Client: The target is a DUF4258 domain-containing protein from an Anaerolineae bacterium.

Target sequence: MTHIIRAHNIDYIVRVHALDNMRERFISDELVIKTLEEGELIEQAHGNDLCELHYFDDYFQEIVVIRVAVNEPQKAIITVIDDTRPKKE

Starting minibinder: NLSKSDIRLIKVLKIVEENKEKLKKLIKSPFNKYILEKVIEAIEEGIKIGNFLKFKKWFKKKYATGGVSGKKAFRAFRRFAKFLADKILNQ

Consultant: All structures and binding outcomes here are computed predictions, not measurements.

Client: Binder Val68, in a loop, rests against target Arg25. Is V68I likely to make the binder stickier?

Consultant: No, predicted binding is unchanged, so Val68 stays. Isoleucine meets the same Arg25, and its extra carbon apparently adds little.

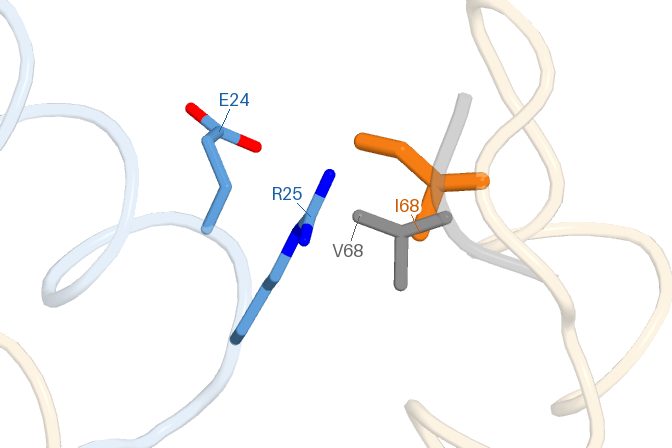
V68I beside target Glu24 and Arg25, with the old side chain gray, the new one orange and target residues blue. Dashes in these pictures mark polar contacts in a single prediction; the discussion ignores those that don't recur across predictions.

Client: Arg79, in binder helix 4, touches target Leu31 and Val64, forms a salt bridge with Asp82 and hydrogen-bonds to Thr84. Does R79I make a better binder?

Consultant: No, a worse one is predicted. Isoleucine lies against target Tyr55, Asp57 and Val64, but greasy contact probably cannot replace arginine's polar links. Arg79 stays.

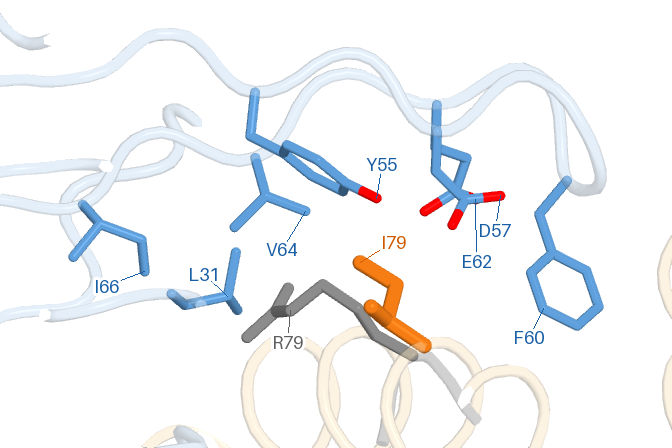
R79I with target Leu31, Tyr55, Asp57 and Val64.

Client: Neighboring binder Arg78 leans on target Phe60, hydrogen-bonds to its backbone and pairs with Glu62. Could R78Q boost binding?

Consultant: No, it is expected to reduce binding sharply, so Arg78 stays. Glutamine still touches Phe60 but loses the hydrogen bond and salt bridge. Binder Arg75 and Arg79 take up Glu62, apparently without compensating.

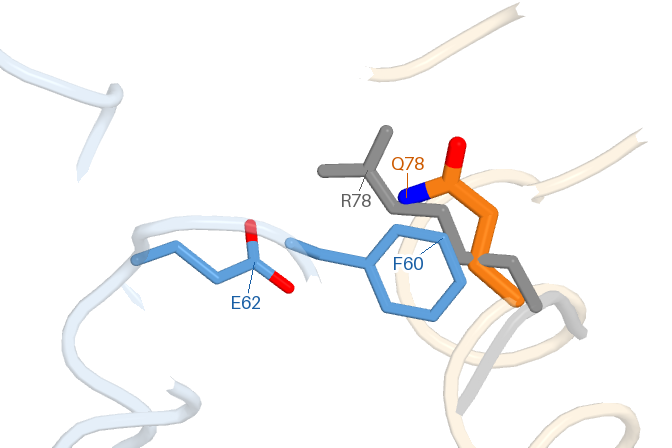
R78Q with target Phe60 and Glu62.

Client: Ala76, on the same binder helix, touches target Arg25. Does A76D retain, exceed or fall short of the working design's binding?

Consultant: It falls short in the prediction and is dropped. Aspartate contacts target Phe26 and forms a salt bridge with Arg25, but also sits near target Asp82. Repulsion between the acids may outweigh the new pairing.

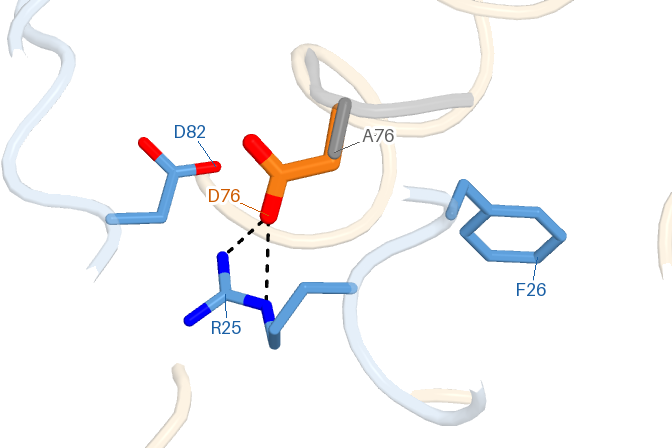
A76D with target Arg25, Phe26 and Asp82.

Client: Back to binder Arg79, with its links to target Asp82 and Thr84. Would R79Y bind any differently from the working design?

Consultant: Yes, far more weakly by prediction, so arginine remains. This design has no reliable modelled placement, leaving its contacts unknown. Losing the positive charge plausibly contributes.

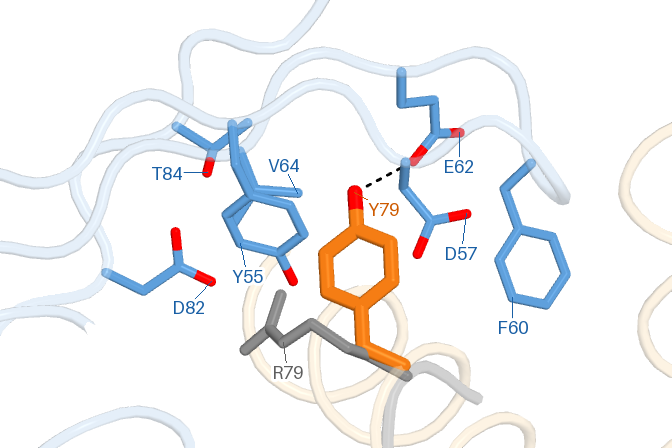
R79Y with target Tyr55, Val64, Asp82 and Thr84.

Client: Gly66, in a binder loop, has no lasting target contact. Does G66D outperform the working design?

Consultant: No, they are predicted to perform alike. Aspartate finds no stable partner either, and glycine stays.

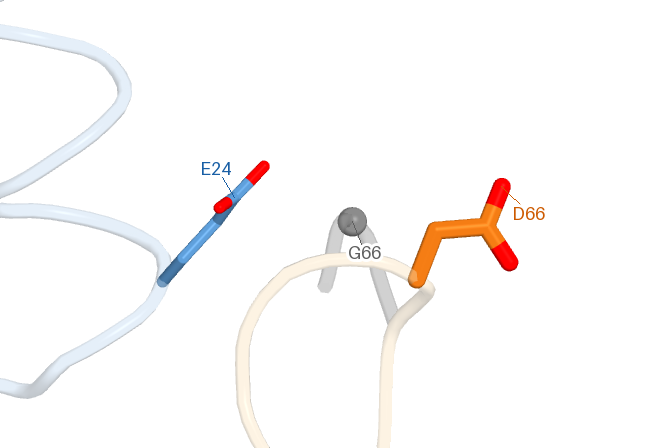
G66D near target Glu24.

Client: Phe52, in binder helix 3, also lacks a consistent target contact. Is F52Y likely to be stickier?

Consultant: No, computed binding is about the same. The added hydroxyl seems too far from the target to matter, and Phe52 is kept.

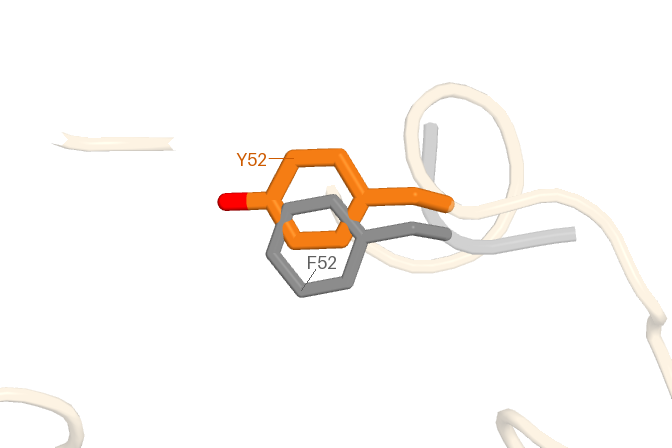
F52Y, with no target residue near enough to draw.

Client: Does R78Y, replacing the binder arginine that holds target Phe60 and Glu62, make a better binder?

Consultant: No, a far worse one is predicted, so Arg78 stays. The modelled arrangement is too uncertain to read contacts from. Neither tyrosine nor glutamine can form a salt bridge, which suggests that charge matters here.

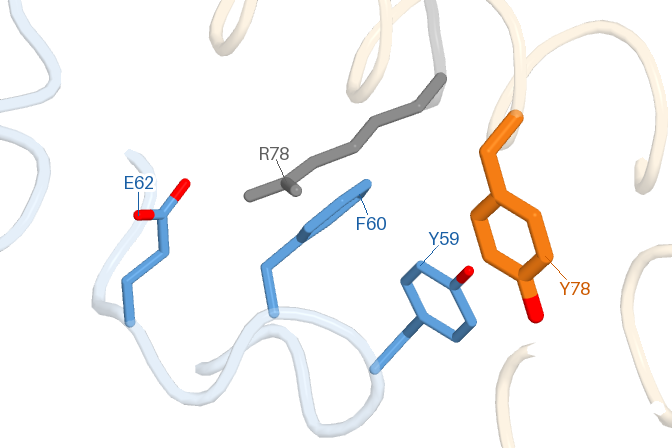
R78Y with target Tyr59, Phe60 and Glu62.

Client: Phe80, in binder helix 4, lies against target Ser28. Could F80Y boost binding?

Consultant: Yes, it is predicted to, and Tyr80 enters the working design. The ring still meets Ser28, while hydrogen bonds from binder Ser29 and Asn32 to target Asp29 and Glu30 disappear. A hydroxyl may suit these polar surroundings, but the contacts don't explain the gain.

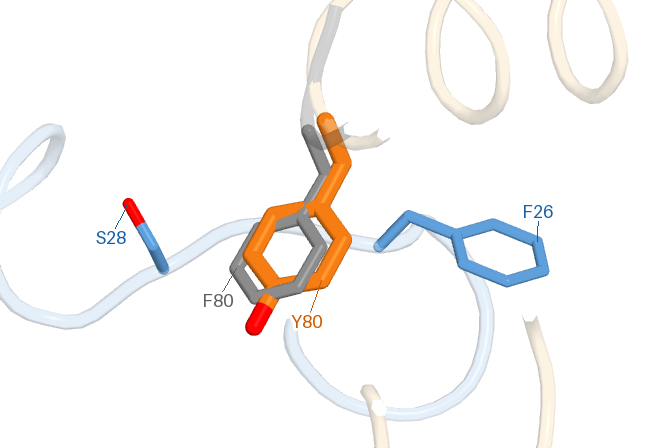
F80Y with target Phe26 and Ser28.

Client: Arg8, in binder helix 1, rests on target Tyr59 and shares hydrogen bonds with it. Does R8K retain, exceed or fall short of the new working design's binding?

Consultant: It retains the predicted binding. Lysine, also long and positive, preserves those Tyr59 interactions, probably explaining the tie. Arg8 stays.

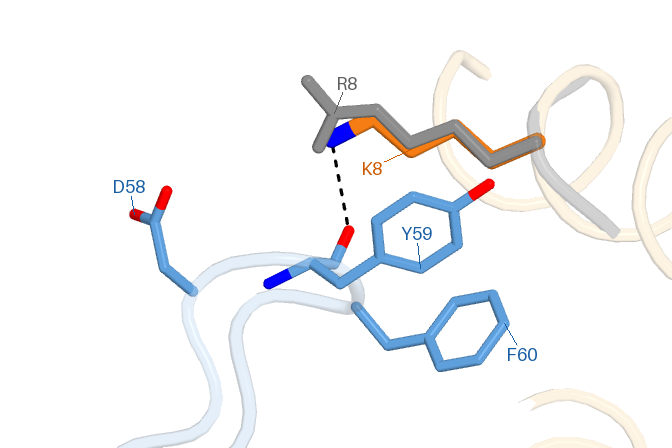
R8K with target Asp58, Tyr59 and Phe60.

Client: Pro30, in binder helix 2, has no regular target partner. Would P30D bind any differently?

Consultant: No, essentially no differently as modelled. Aspartate only grazes target Met1, presumably too lightly to count, and proline remains.

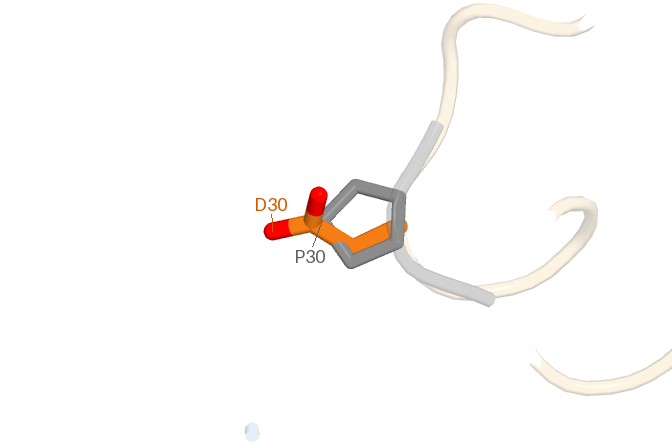
P30D, with no target residue close enough to show.

Client: Leu9, in binder helix 1, touches target Phe60. Does L9A outperform the working design?

Consultant: No, their computed binding is alike. Alanine still reaches Phe60, and binder Arg8 now touches that ring too, so leucine's bulk appears dispensable. The mutation is not carried forward.

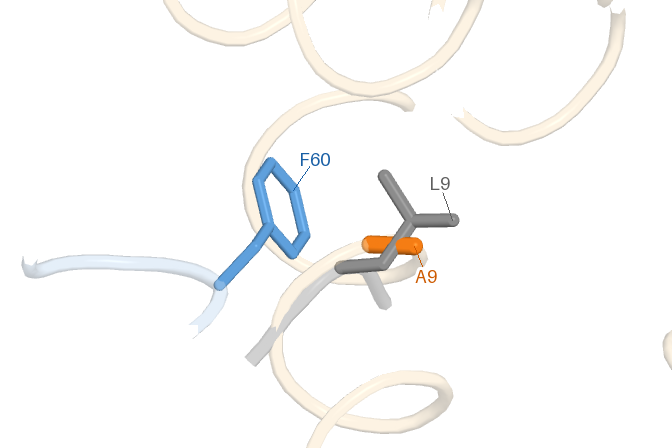
L9A beside target Phe60.

Client: Binder Arg79 still contacts target Leu31, Val64, Asp82 and Thr84. Is R79E likely to make the binder stickier?

Consultant: No, it is predicted to be far less sticky, and arginine is kept. Glutamate touches target Val64 and Asp57, bringing negative charge close to Asp57 and Glu62. Repulsion probably compounds the lost salt bridge. Along with isoleucine and tyrosine, this points to a need for positive charge.

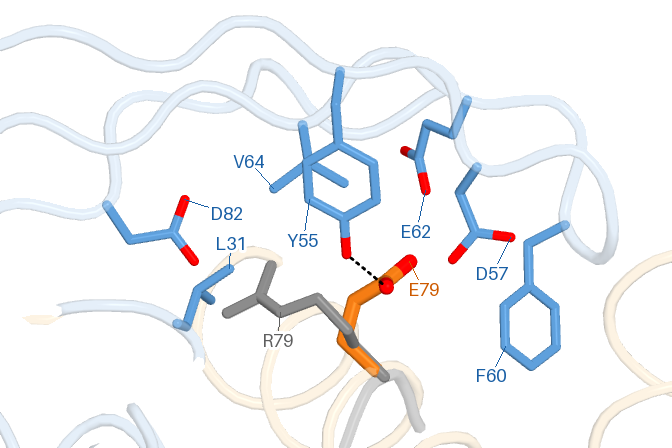
R79E with target Asp57, Glu62, Val64 and Asp82.

Client: Phe31, in binder helix 2, sits against target His3, Leu19, Met22, Arg23 and Asp29. Does F31N make a better binder?

Consultant: Yes, the prediction says it does, and Asn31 joins the working design. It keeps the His3, Leu19 and Met22 contacts and hydrogen-bonds to target Asp29 and the Ile27 backbone. Binder Ser29 and Asn32 also gain hydrogen bonds to Asp29. The small amide probably satisfies polar groups that a phenyl ring can only cover.

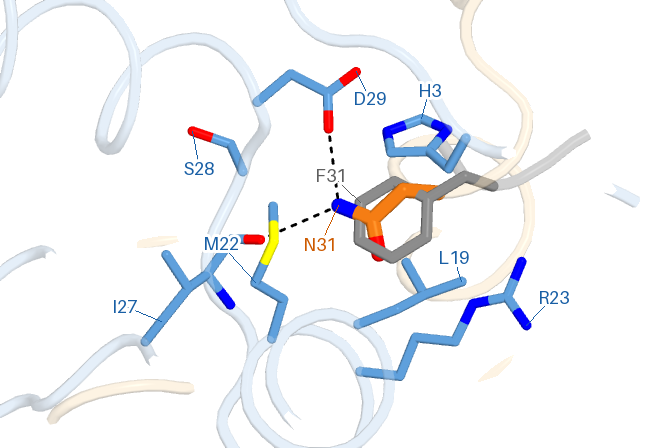
F31N with target His3, Leu19, Met22, Ile27 and Asp29.

Client: Phe55, in binder helix 3, makes no persistent target contact. Could F55W boost binding?

Consultant: No, binding is expected to stay level. The larger ring doesn't engage the target either, so Phe55 remains.

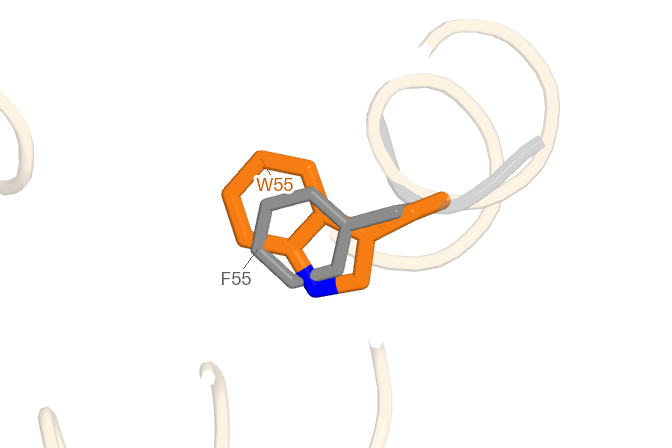
F55W, with no target residue within drawing range.

Client: Binder Arg8 still holds target Tyr59. With Asn31 present, does R8K retain, exceed or fall short of the working design's binding?

Consultant: Again it retains the predicted binding. Lysine reproduces the Tyr59 contacts, and salt bridges shift along binder helix 4 with no apparent net effect. Arg8 stays.

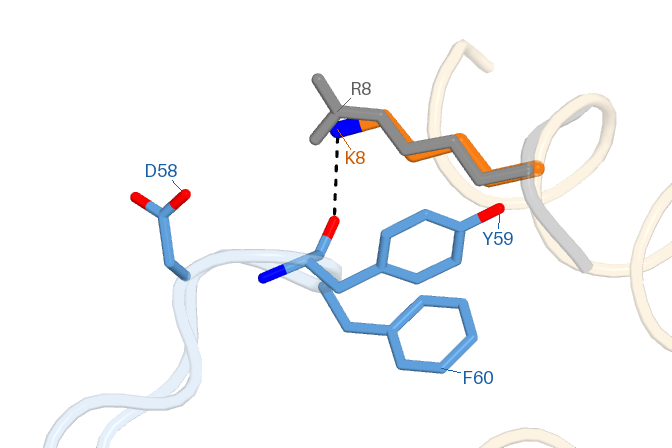
R8K beside target Asp58, Tyr59 and Phe60.

Client: Which design is best overall?

Consultant: The one carrying F80Y and F31N. It is predicted to bind far better than the start, with a confidently modelled interface.

Final sequence: NLSKSDIRLIKVLKIVEENKEKLKKLIKSPNNKYILEKVIEAIEEGIKIGNFLKFKKWFKKKYATGGVSGKKAFRAFRRYAKFLADKILNQ

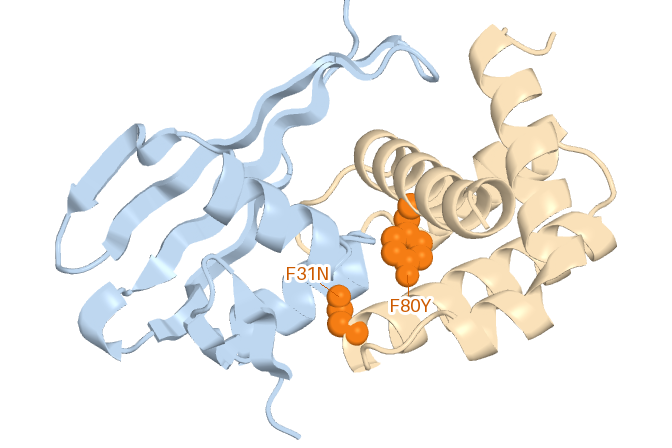
The whole final complex, target pale blue and binder pale orange, with the changed side chains Asn31 and Tyr80 as orange spheres.

Client: What does this target want from a binder?

Consultant: The predictions favor arginine at binder positions 78 and 79, where long side chains lie against target Phe60 and Val64 while pairing with Glu62 and Asp82. They prefer a small hydrogen-bonding amide to phenylalanine at 31, and tyrosine to phenylalanine at 80.

Binder Ile35, Val39, Phe59, Tyr63 and Phe77 form a hydrophobic cradle for target Phe26, though no mutation tests them. Binder position 8 accepts arginine or lysine against target Tyr59, and position 9 accepts leucine or alanine against Phe60. The mutations at 30, 52, 55, 66 and 68 make little predicted difference.

The predictions argue against removing the positive charge at 78 or 79, and against placing acids at 76 or 79, close to the target's own acidic side chains.